The target was a WYL domain-containing protein from Bacillaceae, possibly a single domain of it: MNRLLVSAFEEGFPVEIIYCNRDNKFSKRTILVKGINENYIKAFCMTKKQARIFKLESILAVARIRKTAS

The starting antibody Fv, numbered sequentially along each chain, was: VH: QVQLVQSGAEVKKPGASVKVSCKASGYTSTRNEANWVRQAPRQGLEWMGMIWIGIGDPRYAQKFKDRVTMTRDTSTSTVYMELSSLRSEDTAVYYCARDKGFRGGFIDEFYWGQGTLVTVSS VL: DIVMTQTPLSLSVTPGQPASISCRSSESLEDDDGNIFWYWYLHKPGQPPQLLIYLFSNLYSGVPDRFSGSGSGTDFTLKISRVEAEDVGVYYCMQDFRFLLTFGGGTKVEIK

Predicted complex (target, then binder):
């Protein structure tokens, strides 16, 4: 399990992910992690302004985003 | 065991402001969000907004966005909701709800505060 | 804002009989992978709201299997196969697909 995703869930900071969907299309997304298990994360996608369940195996990269000004 | 304790009941006049606090005790790791929900007499539950506790980033329901401010103090494990320009229809019980943040699951269950009655009367 | 329209406003049910509560959302609550961000809560006086069903049709731990969720598109139904005295209260559907959480107006269930 990606430790940065777990830390993002527990500490509430946003992360940027590179995600490969079922159609093998790549996207870059800024997310707030709301839940995590061994195969999936529940997140709010700030990029699309909607909730989504992301498949962990389809997350190709994760990077921390420092706190943004609100 | 986590417990959310809210500040006590308040009586306010129209046009005033109220600030309700909600303190978490029985320590858990930082939870990702805190929500505020109210219930007016004989009405249903109404979501007012939330704050992402880790980054201090609030989001407000459209109805309240011009009158509500949500903040947090991580050093005291306390979140706040301030509602300004009070009207009689703002008379309600105000609840805080914090995500249990259950690792390994997607359950959107909350710990709930006991509620704070705010009465707005002239 | 997503509007959740809930019917009926109230139900009076003979113990042991079924109950059905409808909820309709103003837009889809479905992500790109078919997950539906739809929930049911029961609120009893003097208690916090309790979760019954999460993410469309998943029964929360400890909730009796006489409760079930079903539906498609923007129409969602909570069913109680046999209403018991402990099921009295106000039922709310809820969505968390957008930042703004919204509740249905509530359905009061009573035993007659």
């Amino acid at each position: 399990m990606n430790r940065l995703l777990v830390s993002a869930f527990e500490e509430g900071f946003p992360v940027e992910i590179i995600y490969c969907n079922r159609d093998n299309k790549f996207s870059k997304r800024t997310i707030l992690v709301k839940g995590i298990n061994e195969n999936y994360i529940k997140a709010f996608c700030m990029t699309k302004k909607q909730a989504r369940i992301f498949k962990l195996e389809s997350i190709l990269a994760v990077a921390r985003i420092r706190k943004t000004a609100s | 065991q986590v417990q959310l304790v809210q500040s006590g009941a308040e009586v306010k006049k129209p046009g005033a402001s109220v600030k309700v606090s909600c303190k978490a005790s029985g320590y858990t790791s930082t939870r990702n969000e805190a929500n505020w929900v109210r219930q007016a007499p004989r009405q249903g539950l109404e979501w007012m907004g939330m704050i992402w506790i880790g980054i201090g980033d609030p989001r407000y329901a459209q109805k309240f966005k011009d009158r509500v401010t949500m903040t947090r103090d991580t050093s005291t494990s306390t979140v706040y909701m301030e509602l300004s320009s009070l009207r009689s229809e703002d008379t309600a019980v105000y609840y805080c709800a914090r995500d249990k943040g259950f690792r390994g699951g997607f359950i959107d269950e909350f710990y709930w505060g006991q509620g704070t009655l705010v009465t707005v009367s002239s | 804002d997503i509007v959740m329209t809930q019917t009926p406003l109230s139900l009076s049910v003979t113990p042991g009989q079924p109950a059905s509560i409808s909820c309709r959302s103003s837009e889809s609550l479905e992500d790109d992978d078919g997950n539906i961000f739809w929930y049911w809560y029961l609120h009893k006086p003097g208690q916090p709201p309790q979760l019954l069903i999460y993410l469309f049709s998943n029964l929360y731990s400890g909730v009796p299997d006489r409760f079930s969720g079903s539906g498609s598109g923007t129409d969602f139904t909570l069913k109680i196969s046999r209403v018991e005295a402990e099921d009295v209260g106000v039922y709310y559907c809820m969505q968390d697909f957008r930042f703004l959480l919204t509740f249905g107006g509530g359905t009061k269930v009573e035993i007659k």

All structures and effects described here were predicted by a structural model and have not been verified by experiment.

The first variant, light-chain D31T+F37I, replaced an aspartate that lay against target Arg52 and hydrogen-bonded to the Ile53 backbone, and a phenylalanine that contacted target Lys42, Ala51, Arg52 and Ile53. Predicted affinity fell sharply, and the starting design remained the baseline. Thr31 only grazed target Arg52, Ile37 made no lasting contact, and light-chain Asp32 and Phe97 also lost some packing. The two β-branched side chains probably fitted this target strand poorly, although their effects could not be separated.

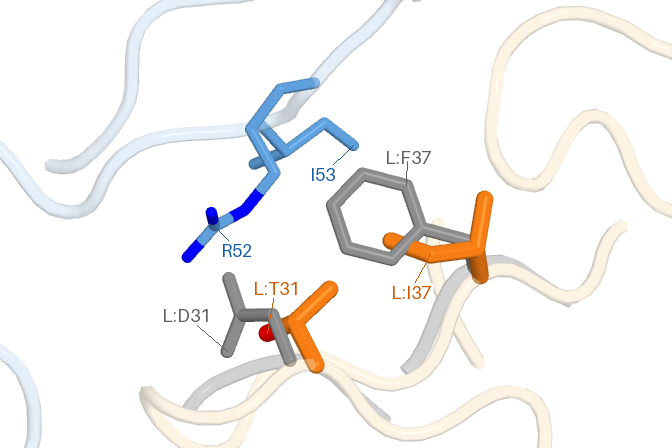
Light-chain D31T+F37I near target Arg52 and Ile53, with old side chains in gray (overlaid on the new pose), new ones in orange and target residues in blue. Only one of the repeated predictions is pictured each time, with dashes for its possible hydrogen bonds; the text goes by what most predictions agree on, which may be fewer bonds.

Heavy-chain G54A+F106S was combined with light-chain F99I. Gly54 had skimmed target Glu11 and Gly12, Phe106 had covered target Gly35 to Asn37, Tyr40 to Lys42 and Ile53, and Phe99 had rested on target Phe44. Predicted affinity was essentially unchanged, so the baseline stayed. Ser106 kept only faint contact with target Asn37 and Tyr40, while Ala54 packed against Gly12 and Ile99 still met Phe44. Heavy-chain Arg31 reached target Phe9, and heavy-chain Phe102 engaged target Gly35 and the Ile36 backbone, which may have offset the loss of the large ring.

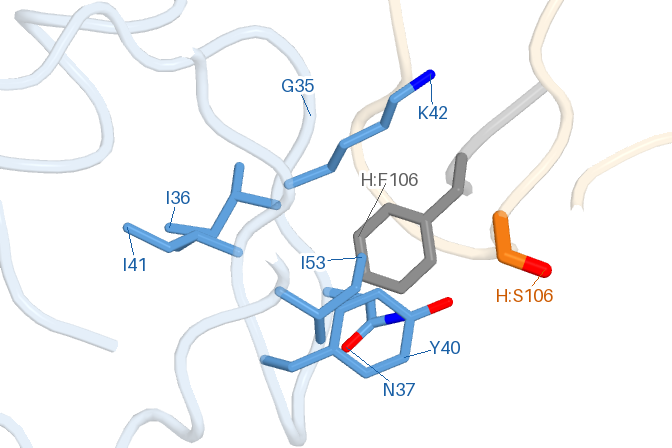
Heavy-chain F106S with target Gly35 to Asn37, Tyr40 to Lys42 and Ile53.

Heavy-chain F102M+F106M exchanged two CDR-H3 rings, the first marginally touching target Phe9 and the second spread over the patch around target Ile36 and Tyr40. The variant matched the baseline in predicted affinity and was not kept. Met102 remained peripheral, whereas Met106 preserved contact with target Gly35, Ile36 and Tyr40 to Lys42. A flexible hydrophobic side chain could apparently stand in for the ring.

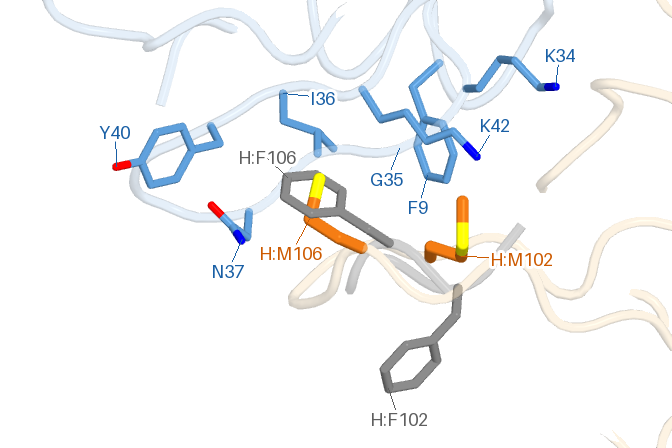
Heavy-chain F102M+F106M with target Phe9, Lys34 to Asn37, Tyr40 and Lys42.

In heavy-chain G54R+F102S, both original residues had made only glancing contacts, Gly54 with target Glu11 and Gly12, and Phe102 with target Phe9. Predicted affinity rose, and this variant became the baseline. Arg54 in CDR-H2 lay against target Glu11, while Ser102 had no stable partner. Heavy-chain Arg31 and Trp52 gained packing on target Phe9 and Gly12, respectively. A long, positive side chain plausibly suited this acidic helix end, but no salt bridge to Glu11 was seen and neither substitution was tested alone.

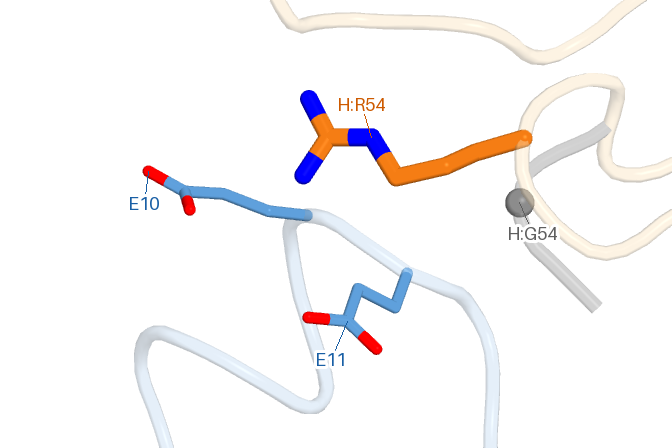
Heavy-chain G54R beside target Glu10 and Glu11, with the old binder overlaid on the new pose.

Light-chain D33E+R98Y+F99Y altered an aspartate salt-bridged to target Arg22 and Arg52, an arginine hydrogen-bonded to the target Lys49 backbone, and the ring on target Phe44. The result was a fall in predicted affinity, and the variant was dropped. Glu33 kept the bridge to target Arg52 and bonded to Tyr19 but lost Arg22. Tyr98 traded the backbone bond for packing on target Gln50, and Tyr99 stayed on Phe44. The lost polar interactions may have outweighed the new contacts.

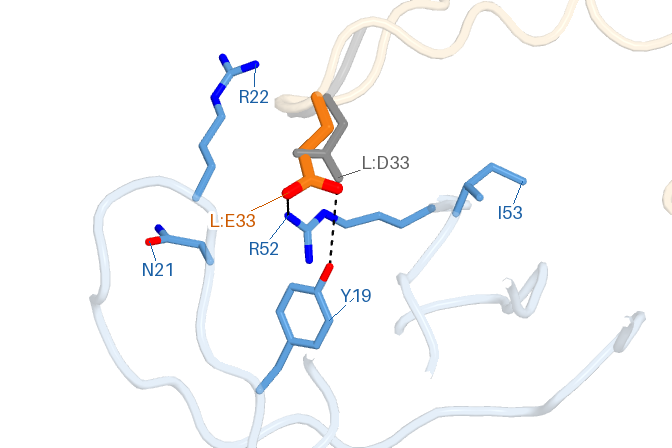
Light-chain D33E among target Tyr19, Asn21, Arg22, Arg52 and Ile53.

Heavy-chain R31K was paired with light-chain F37W+L55G. Arg31 had leaned on target Phe9, Phe37 had contacted target Lys42 and Ala51 to Ile53, and Leu55 had brushed Ile53. Predicted affinity fell far below the baseline. Lys31 and Gly55 had no persistent contacts. Trp37 retained the partners of phenylalanine, but light-chain Asp31 lost its hydrogen bond to target Ile53 and light-chain Asn35 lost its packing there. The larger ring, the missing leucine or both may have unsettled CDR-L1.

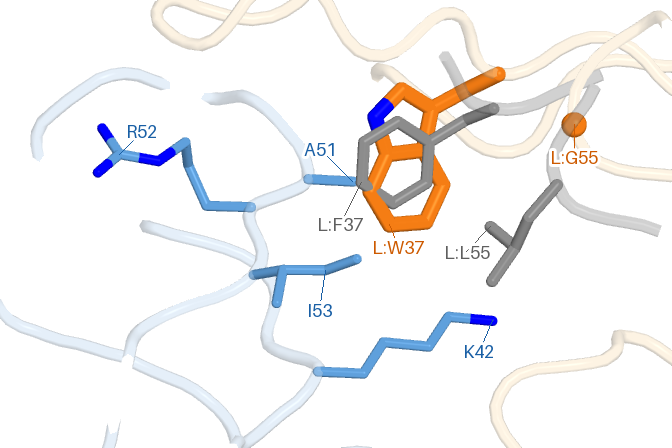
Light-chain F37W+L55G with target Lys42, Ala51, Arg52 and Ile53.

The next variant joined heavy-chain G101K, at a glycine with no regular target contact, to light-chain F99A, at the ring on target Phe44. Predicted affinity fell, leaving the baseline in place. Lys101 reached target Phe9 and Glu10, and Ala99 still touched Phe44. Heavy-chain Trp52 and Arg54 rearranged, the latter exchanging its packing on target Glu11 for a backbone hydrogen bond and contact with Gly12. These mixed changes did not clearly explain the decline.

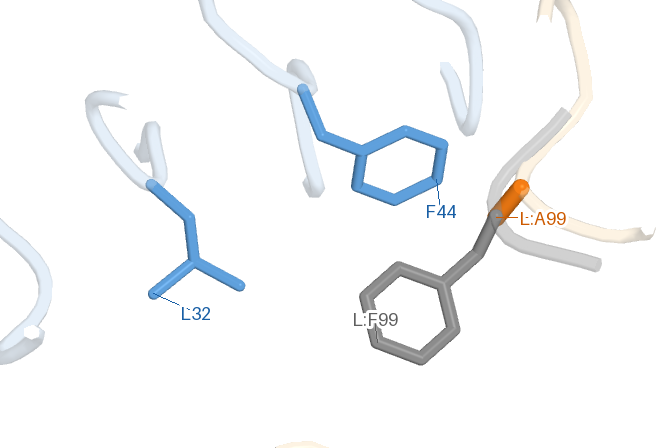
Light-chain F99A near target Leu32 and Phe44.

Heavy-chain W52E+G105M replaced a tryptophan lying on target Gly12 and Lys34, and a glycine loosely adjoining target Phe9, Lys34, Gly35 and Lys42. This pair was set aside after predicted affinity fell. Glu52 only grazed target Glu11 and Gly12, and Met105 found no steady partner. A carboxylate near target Glu11 may have been repelled, or CDR-H3 may have needed the backbone freedom of glycine.

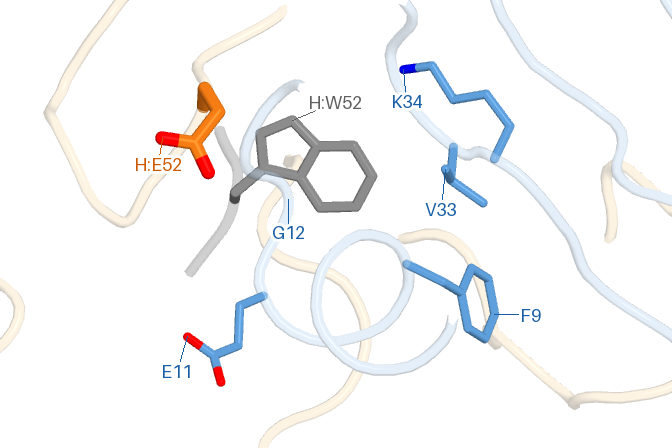
Heavy-chain W52E with target Phe9, Glu11, Gly12, Val33 and Lys34.

Heavy-chain M50S+W52T removed the same tryptophan from target Gly12 and Lys34, along with a methionine that had no consistent contact. Predicted affinity held level, and the baseline was retained. Ser50 stayed clear of the target, and Thr52 scarcely reached Glu11 and Gly12. The tryptophan thus appeared dispensable, suggesting that the preceding fall owed more to the added charge or to G105M than to loss of the ring.

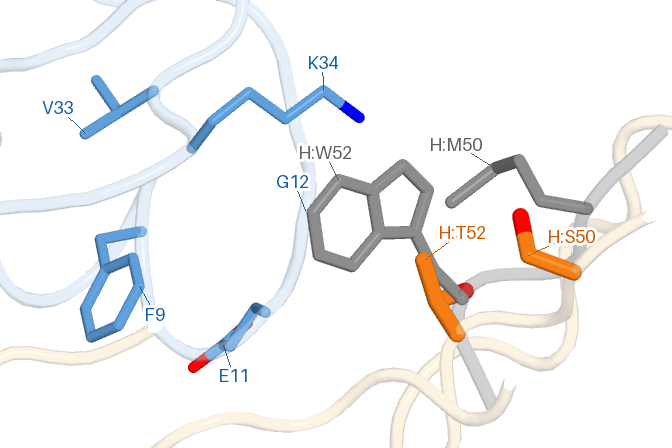
Heavy-chain M50S+W52T with target Phe9, Glu11, Gly12, Val33 and Lys34.

Heavy-chain R31N with light-chain F99A shortened the side chains resting on target Phe9 and Phe44, respectively. Relative to the baseline, predicted affinity fell. Asn31 made no stable contact, while Ala99 remained against target Phe44. Lost packing on target Phe9 may have contributed, and a new salt bridge between light-chain Asp96 and target Lys34 evidently did not make up the deficit.

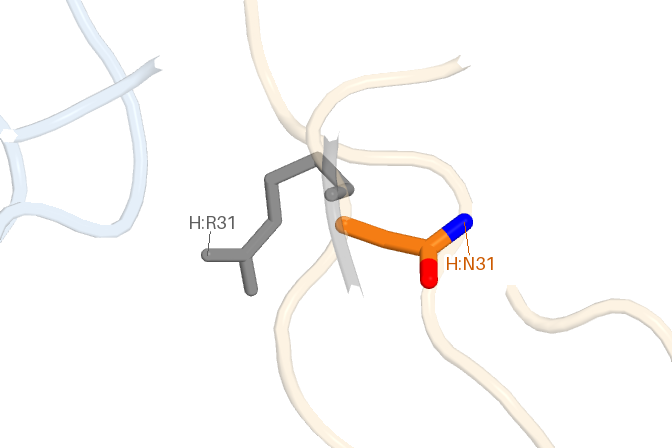
Heavy-chain R31N, with the old binder overlaid on the new pose and no target residue close enough to be drawn.

Heavy-chain T30N+R54Y changed a threonine at the fringe of target Glu10 and the arginine against target Glu11. A fall in predicted affinity followed, and neither substitution was kept. The pose shifted, with Tyr54 contacting target Gly12, Phe13 and Pro14 and hydrogen-bonding to Arg64, while Asn30 stayed marginal. Despite its broader contacts, tyrosine may have suited the acidic helix end less well than arginine.

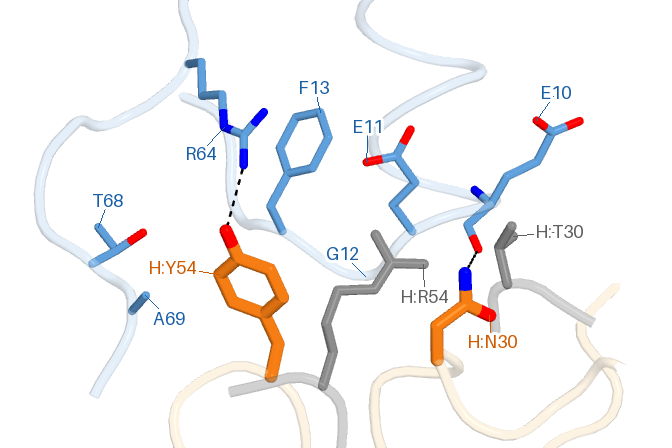
Heavy-chain T30N+R54Y near target Glu10 to Phe13 and Arg64, with the old binder overlaid on the new pose.

Heavy-chain D108N was introduced with light-chain N35H+F99A. In the baseline, Asp108 only just reached target Lys42, Asn35 lay on target Ile53 and Phe99 on target Phe44. Predicted affinity rose, making this the new baseline. Asn108 and His35 kept the contacts of their predecessors, and Ala99 no longer engaged the target. The gains appeared at heavy-chain Ser102, which packed against target Phe9 and Ile36 and formed a backbone-to-backbone hydrogen bond with Ile36. CDR-H3 may have settled more closely onto the target strand, though no single substitution could be credited.

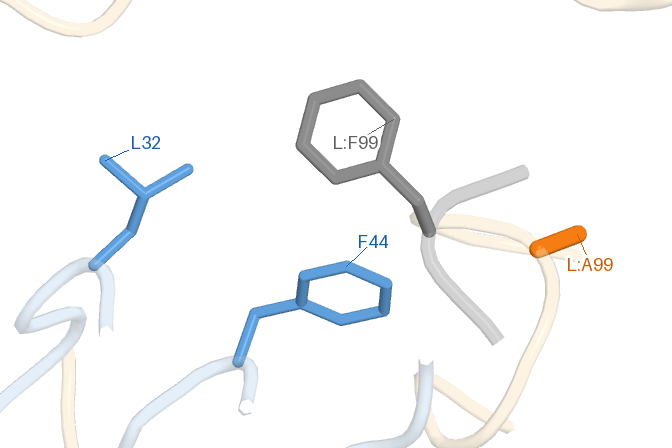
Light-chain F99A shown with target Leu32 and Phe44.

Heavy-chain R31N+G101K+R103Y replaced Arg31, which packed against target Phe9 and bonded to its backbone, Gly101, which skimmed Phe9, and Arg103, which formed a salt bridge with target Glu38. Predicted affinity fell, and the baseline stood. Asn31 this time kept the Phe9 interactions and extended along target Glu10 to Gly12, so lost contact at this position could not be the cause. Lys101 and Tyr103 also converged on target Phe9. Meanwhile the Glu38 bridge disappeared, as did the packing of heavy-chain Ser102 and the bond from heavy-chain Gly105 to target Lys42. Crowding around the helix probably came at the expense of more useful CDR-H3 contacts.

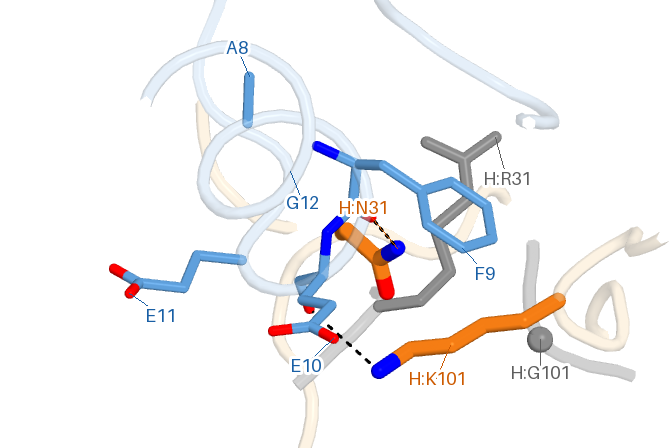
Heavy-chain R31N+G101K along target Ala8 to Gly12, with the old binder overlaid on the new pose.

Heavy-chain D99I and light-chain H35K altered an aspartate in faint contact with target Phe9 and the histidine on target Ile53. There was no appreciable change in predicted affinity, and the variant was not adopted. Ile99 packed against target Phe9 without evident benefit. Lys35 maintained the Ile53 contact, as asparagine and histidine had, suggesting that this site accepted varied polar side chains.

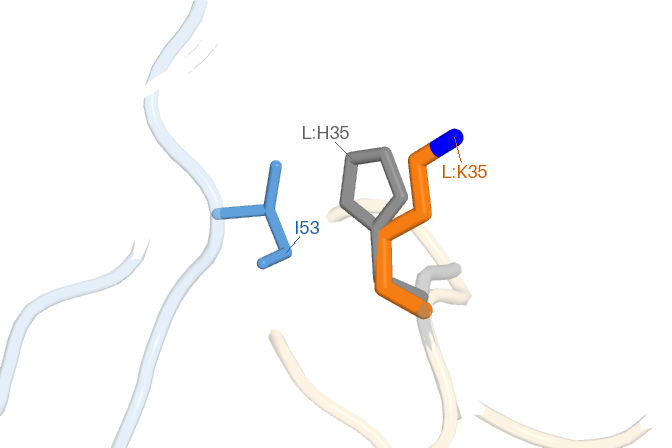
Light-chain H35K beside target Ile53.

Heavy-chain M50T, at a residue without a steady target partner, accompanied light-chain Y39F, which removed a hydroxyl hydrogen-bonded to target Lys42. Predicted affinity stayed about the same, as did the choice of baseline. Thr50 remained out of contact and Phe39 barely reached the lysine, but heavy-chain Asn108 now hydrogen-bonded to it. One acceptor may simply have replaced another.

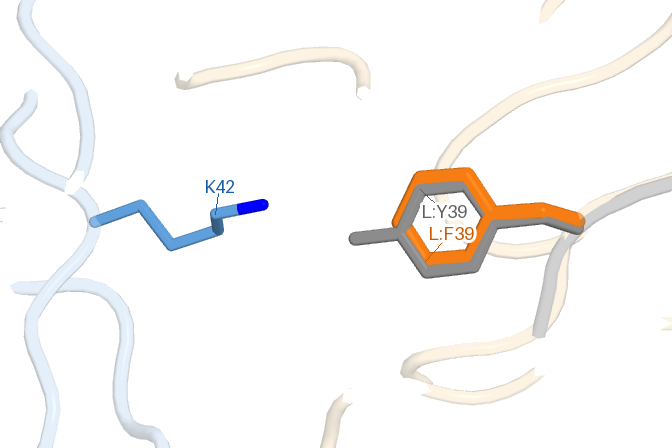
Light-chain Y39F beside target Lys42.

Heavy-chain R103K with light-chain D33G+Y39F changed the residues salt-bridged to target Glu38 and Arg52, and the tyrosine bonded to target Lys42. Predicted affinity was again comparable, and the substitutions were not carried forward. Lys103 preserved the Glu38 bridge, and heavy-chain Asn108 again took over the bond to Lys42. Gly33 gave up its bridge, while light-chain Asp32 gained one with target Arg29. The neighbouring aspartates of CDR-L1 appeared partly redundant.

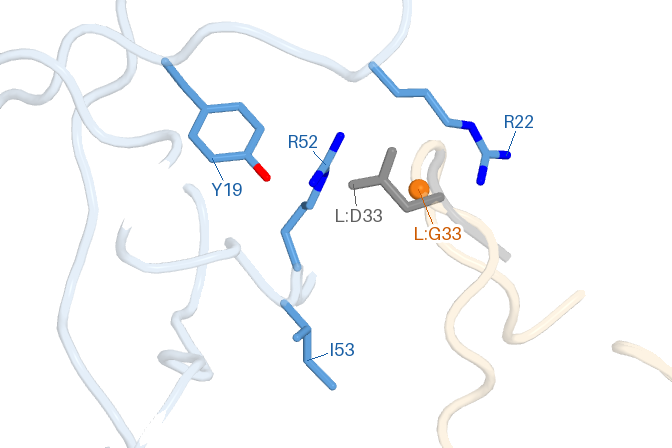
Light-chain D33G with target Tyr19, Arg22, Arg52 and Ile53.

The best design overall carried heavy-chain G54R+F102S+D108N and light-chain N35H+F99A. Its predicted affinity exceeded that of the starting design, and its interface was modelled with moderate confidence. Its sequence was: VH: QVQLVQSGAEVKKPGASVKVSCKASGYTSTRNEANWVRQAPRQGLEWMGMIWIRIGDPRYAQKFKDRVTMTRDTSTSTVYMELSSLRSEDTAVYYCARDKGSRGGFINEFYWGQGTLVTVSS VL: DIVMTQTPLSLSVTPGQPASISCRSSESLEDDDGHIFWYWYLHKPGQPPQLLIYLFSNLYSGVPDRFSGSGSGTDFTLKISRVEAEDVGVYYCMQDFRALLTFGGGTKVEIK

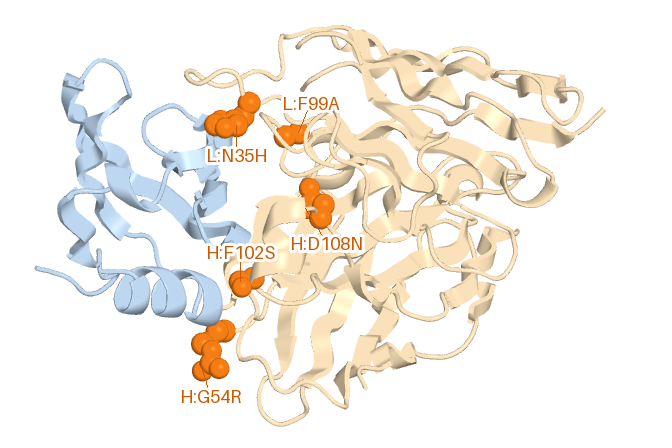
The final complex, with the target in pale blue, the binder in pale orange and side chains that differ from the start as orange spheres.

Taken together, the predictions favored a light chain fitted closely to the target strand from Gln50 to Ile53. Light-chain Asp31 and Phe97 hydrogen-bonded to its backbone, Phe37 packed against it, and acidic CDR-L1 residues faced target Arg52. Both of the largest falls in predicted affinity involved replacing light-chain Phe37, always alongside other substitutions, so phenylalanine was the safest choice there. The favored designs also kept light-chain Arg98 at the target Lys49 backbone, met target Lys34 with heavy-chain Glu33, and gave target Lys42 both light-chain Asp96 and a hydrogen-bond acceptor.

On the heavy chain, the predictions favored arginines at positions 31 and 54 against target Phe9 and Glu11, a small residue at 102 with its backbone paired to target Ile36, and a positive charge at 103 for target Glu38. Large rings at heavy-chain 52 and 106 and light-chain 99 were replaceable in at least some combinations. Variants were disfavored when they carried heavy-chain W52E+G105M or G101K, or tyrosine at heavy-chain 54 or 103, although none of these substitutions was tested alone. Extra contact around target Phe9 did not by itself raise predicted affinity, and was best avoided where it cost backbone hydrogen bonds or charge pairs.